Nanobody variants against 1,4-dihydroxy-2-naphthoyl-CoA hydrolase

The target is 1,4-dihydroxy-2-naphthoyl-CoA hydrolase from Trichodesmium erythraeum: MSFYYRRIVHFQDTDAAGVVYFVNVLAICHEAYEASLAAFDINLKVFFSNQEIAIPIIHANVDFRRPMFCGDELTIELMPKTWGDDEFEISYQVFLKEVGKKWAARASTKHVCIHPQSKSRQKLSDEIRRWLLSFQTF

The starting nanobody, numbered sequentially along its chain: EVQLVESGGGVVQPGGSLRLSCAASGFTFSYYPMSWVRQAPGKGPEWVSSIGSKGKLKLYADSVKGRFTISRDNSKNTLYLQMNSLRPEDTALYYCARDRVYDANTGSFGGFDHSSQGTLVTVSS

Folding the sequences together gives this model.
Amino acid sequence: MSFYYRRIVHFQDTDAAGVVYFVNVLAICHEAYEASLAAFDINLKVFFSNQEIAIPIIHANVDFRRPMFCGDELTIELMPKTWGDDEFEISYQVFLKEVGKKWAARASTKHVCIHPQSKSRQKLSDEIRRWLLSFQTF
Amino acid sequence: EVQLVESGGGVVQPGGSLRLSCAASGFTFSYYPMSWVRQAPGKGPEWVSSIGSKGKLKLYADSVKGRFTISRDNSKNTLYLQMNSLRPEDTALYYCARDRVYDANTGSFGGFDHSSQGTLVTVSS
Repeated sequence: MSFYYRRIVHFQDTDAAGVVYFVNVLAICHEAYEASLAAFDINLKVFFSNQEIAIPIIHANVDFRRPMFCGDELTIELMPKTWGDDEFEISYQVFLKEVGKKWAARASTKHVCIHPQSKSRQKLSDEIRRWLLSFQTF
Repeated sequence: EVQLVESGGGVVQPGGSLRLSCAASGFTFSYYPMSWVRQAPGKGPEWVSSIGSKGKLKLYADSVKGRFTISRDNSKNTLYLQMNSLRPEDTALYYCARDRVYDANTGSFGGFDHSSQGTLVTVSS
């Protein structure tokens, strides 16, 4: 079951050509990720500043189908998927207005759990594993 | 099967209080943000309040801030709405919903993936 994030395209999301700049699609998708964590009562300040656990993105991709302009209403569909004990992937679909037949953009990000100082892989926290499980229950 | 059963509605005078309950079953309650939604006669659904899965994040519509308090007890699979200082415009059918849609423009949850019968609240003198 997906999480849905709605927001309007702001002027600052657009580039000199008047459309959402390609890098900003990932930033908008990351807003959806943050909103999903917050909705699960994960404290974002603590989560992103944790000295014992970091979850960096090690891969990202974006595909574009349609331009998005300032003032457009977007719906971002977020679906995470686990890849074992120490990583997960998030798939994003970006729709103009409503979740529909064709996406305007889509993205994915691959997240790995590490210890910040040693950079060694470690298991995802119970908190994040429960967040991931919440997308798999019907 | 997913089930949400509301209770605690009734008839109350302006300025009165009611506490609504929503009993959940058929899913892992603690995994989901929950919302209260109301529908006044002849009107569309109106979002009232939402609560994060662990009960920390709490959001309220401007029309109910300071008067309503949302809470949950994950050990009992129950969602609550304490409604104080009730007004005639609070008259509506109240129902709970699981919610996985967040609207950043309004700062509220806006979608519903389940429907239920609700509980009627009537505020009149």

All structures and effects on binding described here come from computation, not from experiment.

1. Lys54→Asn, Arg100→Asn and Tyr102→Met together score below the starting nanobody, which stays as the baseline. Binder Arg100 originally lies against target Met1, Phe3, Ser134 and Phe135, binder Tyr102 against target Phe3 and Tyr5, and binder Lys54 against target Asp41. The variant cannot be placed reliably. Losing a long side chain and an aromatic ring may undo this packing, but no single mutation can be blamed.

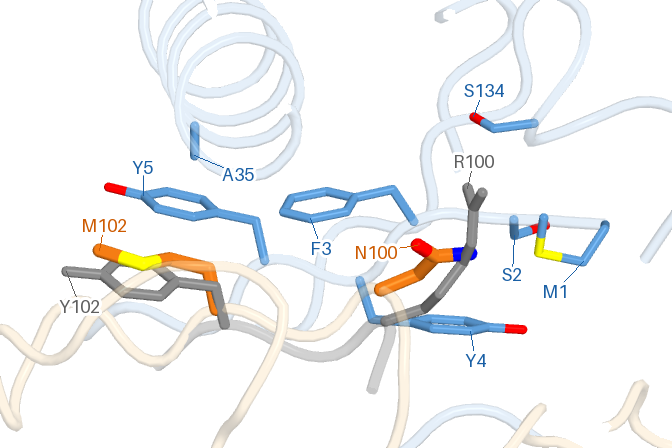
Arg100→Asn and Tyr102→Met, with old side chains in gray, new ones in orange, and target residues including Phe3, Tyr5 and Ser134 in blue. Dashes in these pictures mark polar contacts in a single prediction; the text goes by what most predictions agree on, which may be fewer bonds.

2. Asn105→Asp probably scores below the baseline. The asparagine touches target Arg7 and Ile8 and hydrogen-bonds to the Ile8 backbone. An aspartate side chain cannot donate a hydrogen bond, which might outweigh any attraction to Arg7, although the variant's placement is too uncertain to tell.

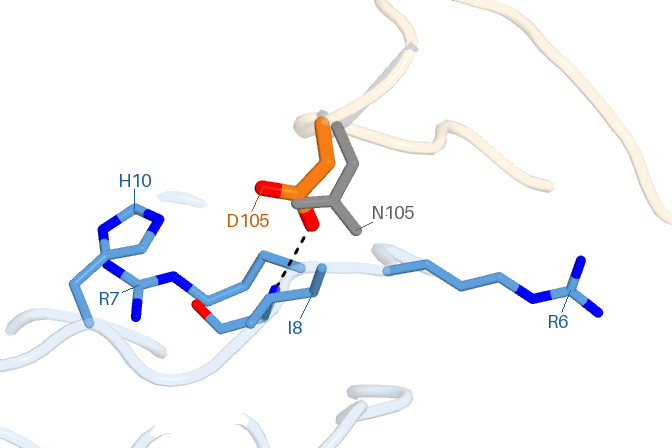
Asn105→Asp beside target Arg6, Arg7, Ile8 and His10.

3. With Tyr32→Ile, the variant scores about level with the baseline and is not kept. The tyrosine's contact with target Met1 and hydrogen bond to Thr137 give way to isoleucine packing against target Ser134. Binder Phe27 and Thr28 pick up target Phe138, while binder Arg100 leaves target Phe135. Gains and losses appear to cancel.

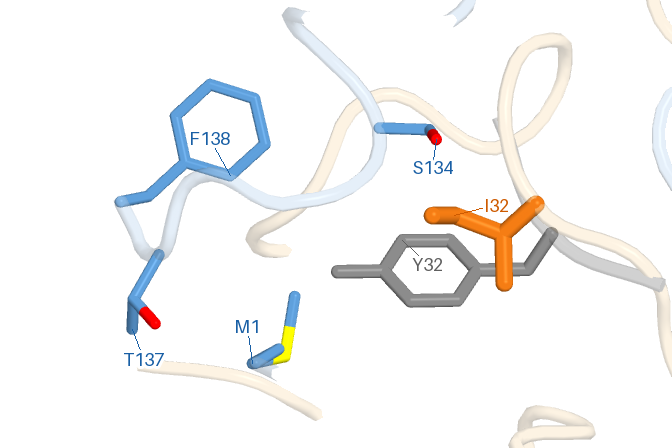
Tyr32→Ile among target Met1, Ser134, Thr137 and Phe138.

4. Ala104→Phe scores below the baseline. The alanine sits against target Tyr5 and Arg7 while its backbone hydrogen-bonds to that of Arg6. No dependable arrangement emerges for the variant. A plausible reading is that a phenyl ring is too bulky where the two backbones run so close.

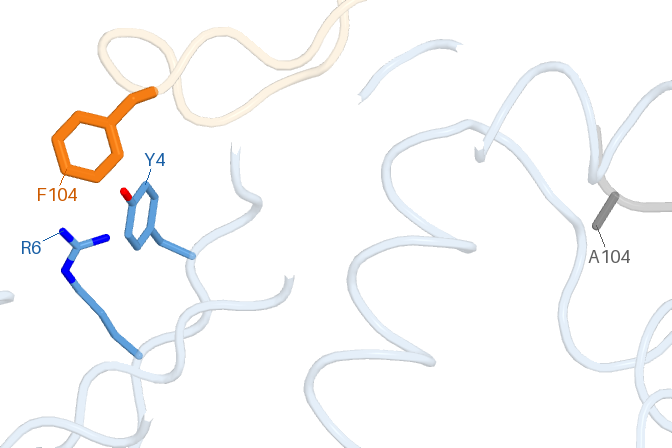
Ala104→Phe near target Tyr4 and Arg6, with the old binder overlaid on the new pose.

5. Arg100→Thr, made alone, scores below the baseline. Arginine pairs its backbone with target Tyr4 and also hydrogen-bonds to the side chain and backbone of target Ser134, linking the two ends of the target chain. Threonine is presumably too short to span them, and the modelled complex becomes uncertain.

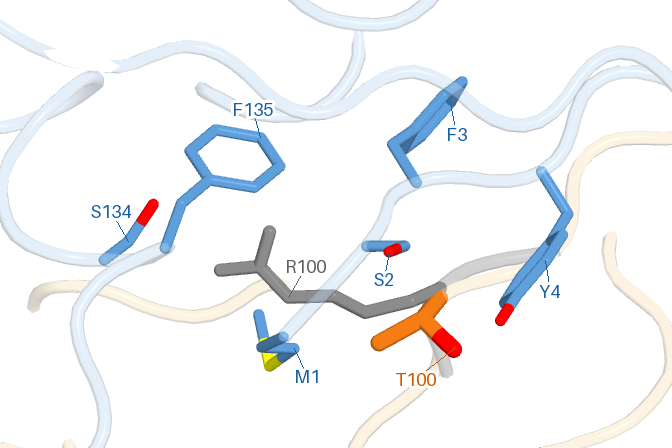
Arg100→Thr with target Met1, Phe3, Tyr4, Ser134 and Phe135.

6. The pair Tyr32→Phe and Arg100→Gly scores below the baseline. Phenylalanine lacks the hydroxyl available for bonding to target Thr137, and glycine removes the whole side chain that lies against target Met1, Phe3 and Ser134. The new contacts cannot be trusted. Variant 5 suggests that losing arginine could suffice, but the mutations are not separated here.

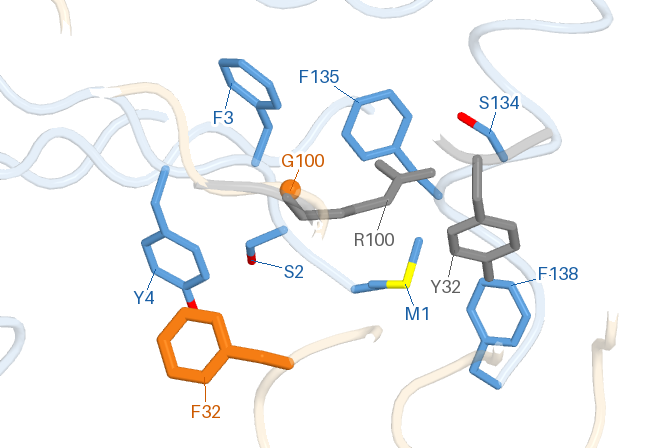
Arg100→Gly and Tyr32→Phe near target Met1, Phe3, Ser134 and Phe138.

7. Thr28→Ile scores far above the baseline and is carried forward. Threonine has no persistent contact with the target, whereas isoleucine rests against Phe138, the target's last residue. Both side chains are beta-branched, so the gain likely comes from offering the aromatic ring a larger, wholly nonpolar surface.

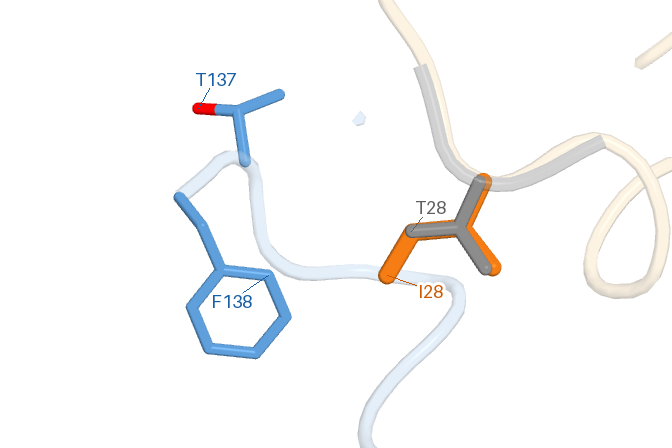
Thr28→Ile beside target Thr137 and Phe138.

8. Adding Lys54→Leu gives a variant that scores far above the baseline and replaces it. Both residues lie against target Asp41 and hydrogen-bond to it through their backbone, and binder Ser53 even loses its bond to the target Phe40 backbone. The contacts do not explain the gain, but a positive charge here is evidently not required.

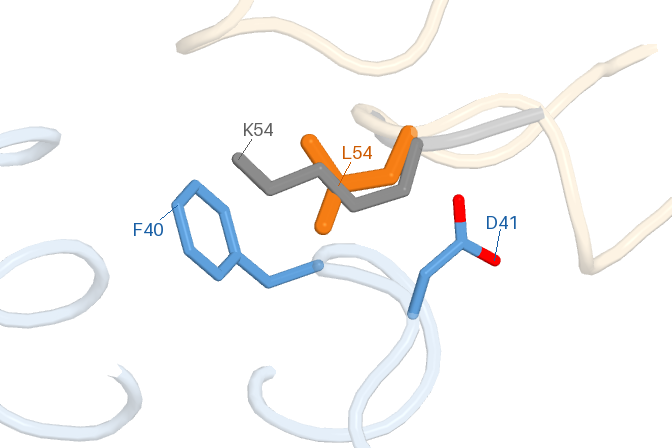
Lys54→Leu next to target Phe40 and Asp41.

9. Tyr31→Leu, Leu54→Met and Gly110→Phe together score far below the baseline. Leu31 keeps the tyrosine's contacts with target Leu133 and Ser134 but trades Phe138 for Arg130. Met54 also reaches target Arg130, and Phe110 settles against target Arg6. Meanwhile binder Ile28 leaves target Phe138, and binder Arg100 loses its hydrogen bonds to target Ser134. These losses near the target's C-terminus seem to outweigh the added packing.

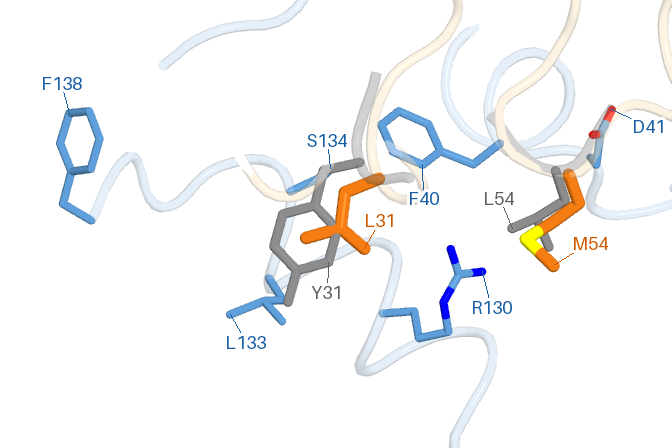
Tyr31→Leu and Leu54→Met with target Asp41, Arg130, Leu133, Ser134 and Phe138.

10. Gly52→Thr scores far below the baseline. Glycine only grazes target Ala39 and Asp41, while threonine presses against both and hydrogen-bonds to Asp41. However, binder Pro33 loses Ala39, the binder Leu57 backbone loses its bond to Asp41, and binder Arg100 loses its bond to the target Ser134 backbone. In this setting, the added side chain may displace more useful contacts than it supplies.

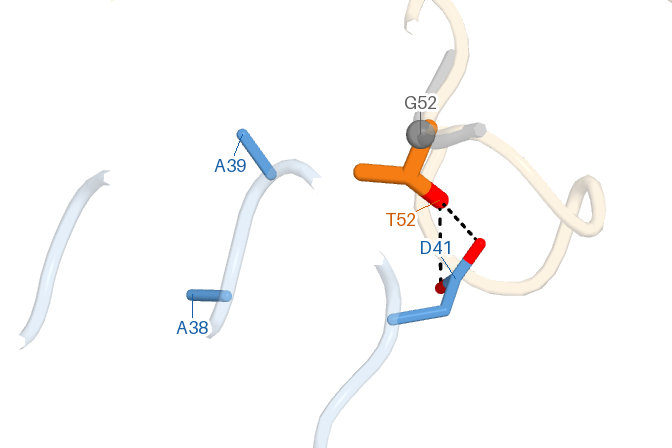
Gly52→Thr beside target Ala38, Ala39 and Asp41.

11. With Phe109→Tyr, the design scores far below the baseline. The ring stays against target Ala39 and gains a hydrogen bond to its backbone, but binder Pro33 loses Ala39 and the binder Ser53 backbone releases target Asp41. Accommodating the hydroxyl may unsettle these neighbours, though other contacts are gained and the size of the drop is hard to explain.

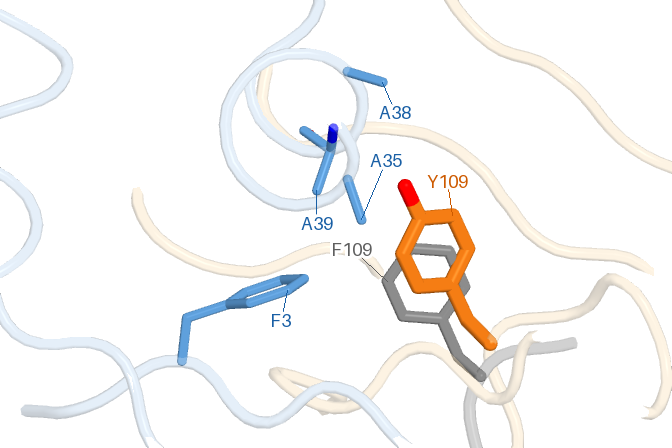
Phe109→Tyr with target Phe3, Ala35, Ala38 and Ala39.

12. The Gly52→Asn variant scores far below the baseline. The nanobody shifts, so that position 52 meets target Met1 instead of lying near Ala39 and Asp41. Binder Ile28 comes off target Phe138, and binder Tyr31 leaves target Leu133 and Ser134 for Tyr4 and Val99. Asparagine apparently fits the original arrangement poorly.

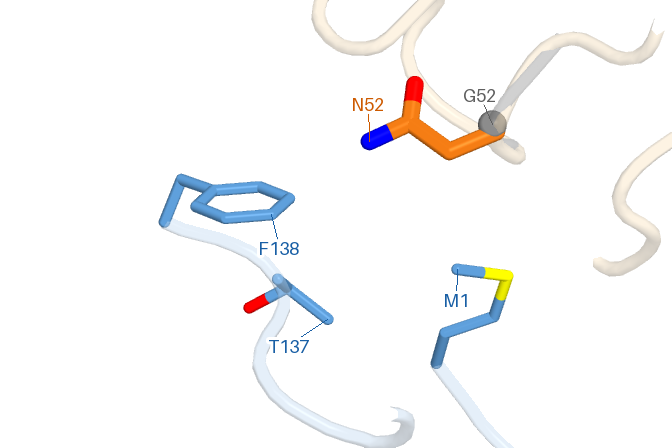
Gly52→Asn with target Met1, Thr137 and Phe138, the old binder superimposed on the new pose.

13. Combined, Tyr31→Phe and Gly52→Thr score below the baseline. Phe31 retains target Leu133, Ser134 and Phe138 and adds Phe40. Thr52 again hydrogen-bonds to target Asp41, while the backbones of binder Ser53 and Leu57 lose their bonds to it. The resemblance to variant 10 points toward threonine as the liability in this background.

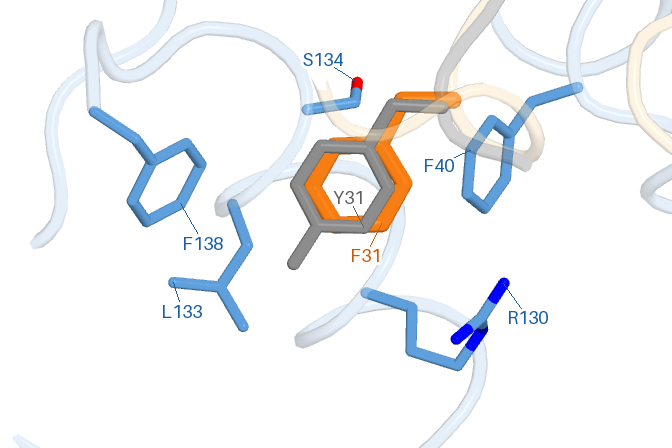
Tyr31→Phe among target Phe40, Arg130, Leu133, Ser134 and Phe138.

14. Ile28→Ala, Arg100→Ser and Val101→Met yield a variant that scores below the baseline. Ala28 no longer reaches target Phe138. Ser100 keeps the backbone pairing with target Tyr4 but none of arginine's other contacts, while Met101 touches target Tyr4 and Arg6 just as valine does. Given variants 5 and 7, the shortened side chains are the likely cause.

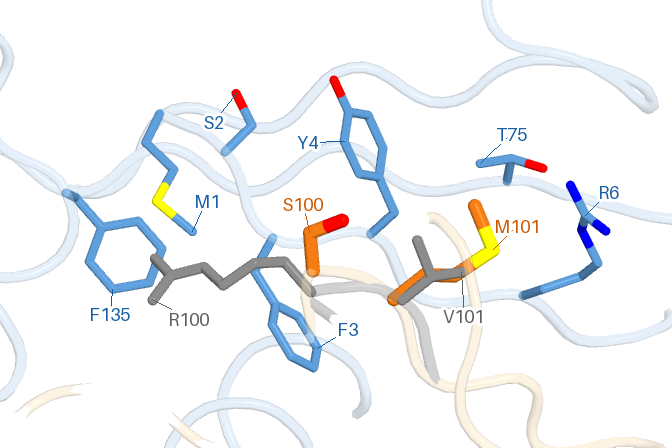
Arg100→Ser and Val101→Met near target Met1, Phe3, Tyr4, Arg6 and Phe135.

15. Tyr31→Phe with Ser53→Thr scores above the baseline, and both join Ile28 and Leu54. Phe31 holds target Leu133, Ser134 and Phe138 without needing a hydroxyl. Thr53 preserves serine's contacts with target Ala39, Phe40 and Asp41 and adds a hydrogen bond to target Arg130, perhaps because branching orients its hydroxyl. Neither mutation is tested alone, so the credit belongs to the pair.

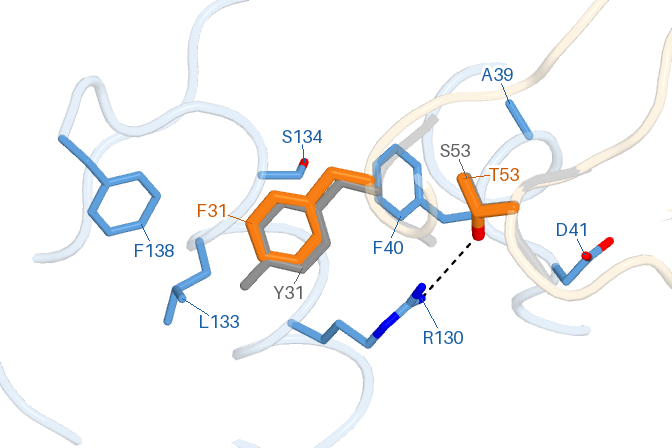
Tyr31→Phe and Ser53→Thr with target Ala39, Phe40, Asp41, Arg130, Leu133 and Phe138.

16. Phe31→Ser and Leu57→Ile score far below the baseline. Serine removes the ring that covers target Leu133, Ser134 and Phe138, and isoleucine puts a branch beside the backbone group that bonds to target Asp41. Either could hurt, and the variant has no reliable modelled position from which to judge.

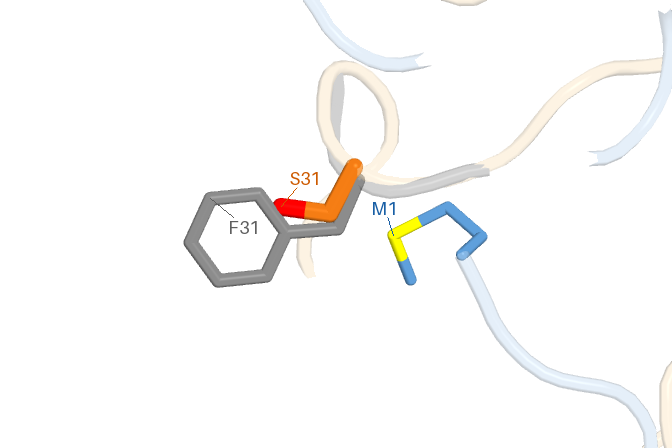
Phe31→Ser and target Met1, with the old binder overlaid on the new pose.

17. A variant carrying Lys56→Arg, Arg100→His and Tyr102→Phe scores far below the baseline. Arg56 and Phe102 reproduce their predecessors' contacts. His100 stays paired with target Tyr4 but gives up Met1, Phe3 and Ser134, and binder Ile28 and Phe31 slip from target Phe138 to Thr137. Losing arginine's reach at position 100 is again the most plausible cause, though it is not isolated.

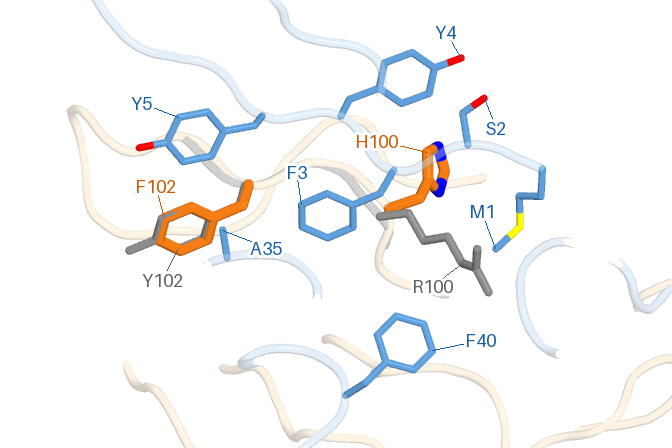
Tyr102→Phe and Arg100→His near target Met1, Phe3, Tyr4, Tyr5 and Phe40.

18. Phe109→Tyr, now alongside Phe31 and Thr53, scores about even with the baseline and is not adopted. The ring keeps target Ala39 and loses Phe3, without the hydrogen bond seen in variant 11. Binder Ser30 gains a bond to target Arg130, while binder Phe31 loses target Phe138. The contrast with variant 11 suggests that the hydroxyl's cost depends on the surrounding residues.

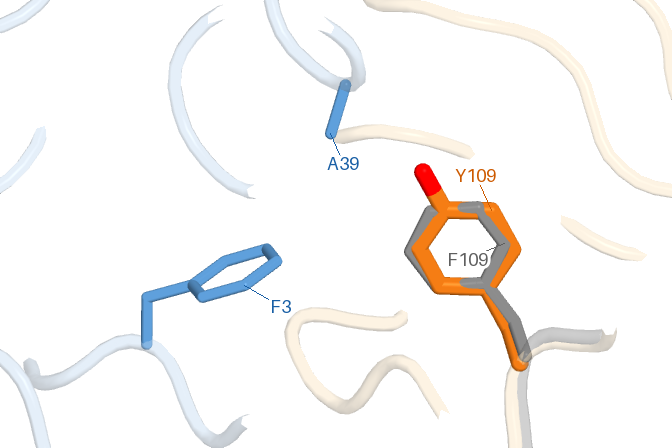
Phe109→Tyr beside target Phe3 and Ala39.

19. Pro33→Val, Gly52→Thr and Phe109→Tyr together score above the baseline, and all are kept. Val33 and Tyr109 maintain contact with target Ala39, and Thr52 joins them while hydrogen-bonding to target Asp41. Binder Thr53 loses its backbone bond to Asp41 but gains a bond to the Ala39 backbone. In variants 10 and 11, Thr52 and Tyr109 each cost Pro33 its contact with Ala39, so valine may accommodate them better than rigid proline does. Its own contribution remains untested.

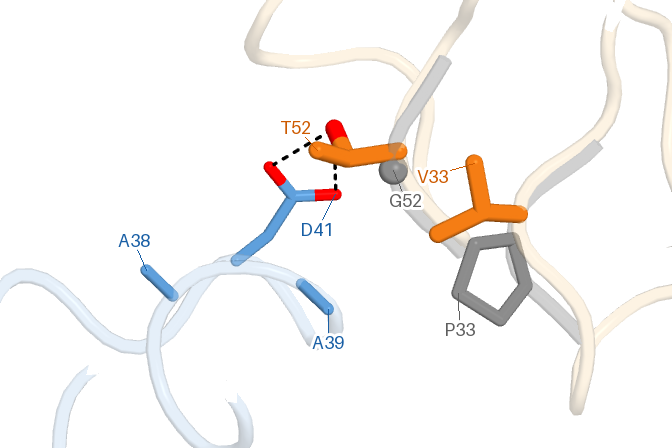
Gly52→Thr and Pro33→Val around target Ala38, Ala39 and Asp41.

Variant 19 is the best design overall and scores far above the starting nanobody, with a confidently predicted interface. It carries Thr28→Ile, Tyr31→Phe, Pro33→Val, Gly52→Thr, Ser53→Thr, Lys54→Leu and Phe109→Tyr.

Final sequence: EVQLVESGGGVVQPGGSLRLSCAASGFIFSFYVMSWVRQAPGKGPEWVSSITTLGKLKLYADSVKGRFTISRDNSKNTLYLQMNSLRPEDTALYYCARDRVYDANTGSYGGFDHSSQGTLVTVSS

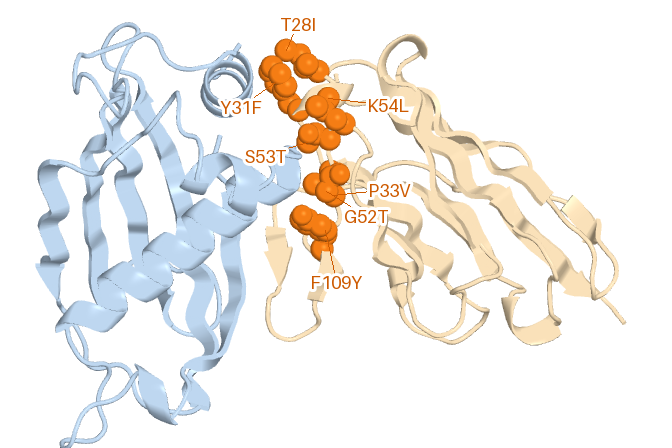
The whole final complex, with the target in pale blue, the binder in pale orange, and side chains that differ from the start as orange spheres.

Against this target, the predictions favor a binder whose residues 100 to 105 run along the target's N-terminal strand, hydrogen-bonding to the backbone of Tyr4, Arg6 and Ile8. Binder position 100 is best left as arginine, which reaches across to target Ser134; every variant replacing it scores lower, even when the backbone pairing survives. A small residue is preferred at 104, and probably asparagine over aspartate at 105. An aromatic ring at 102 covers target Phe3 and Tyr5, though its value is never tested separately.

At the target's C-terminus, the predictions favor nonpolar cover: isoleucine at binder position 28 against target Phe138, and an aromatic ring at binder position 31 against target Leu133, Ser134 and Phe138. Target Asp41 is held largely by the backbone of binder residues 54 to 56, with leucine preferred to lysine at 54, while threonine at 53 links target Ala39 and Arg130.

Binder positions 33, 52 and 109 converge on target Ala39 and are best chosen as a set. Valine, threonine and tyrosine are favored together, although neither of the last two helps alone. The changes to avoid, on these predictions, are shortening Arg100, stripping the packing from positions 28 and 31, placing phenylalanine at 104 or asparagine at 52, and adding a hydrogen bond at the expense of the contacts around it.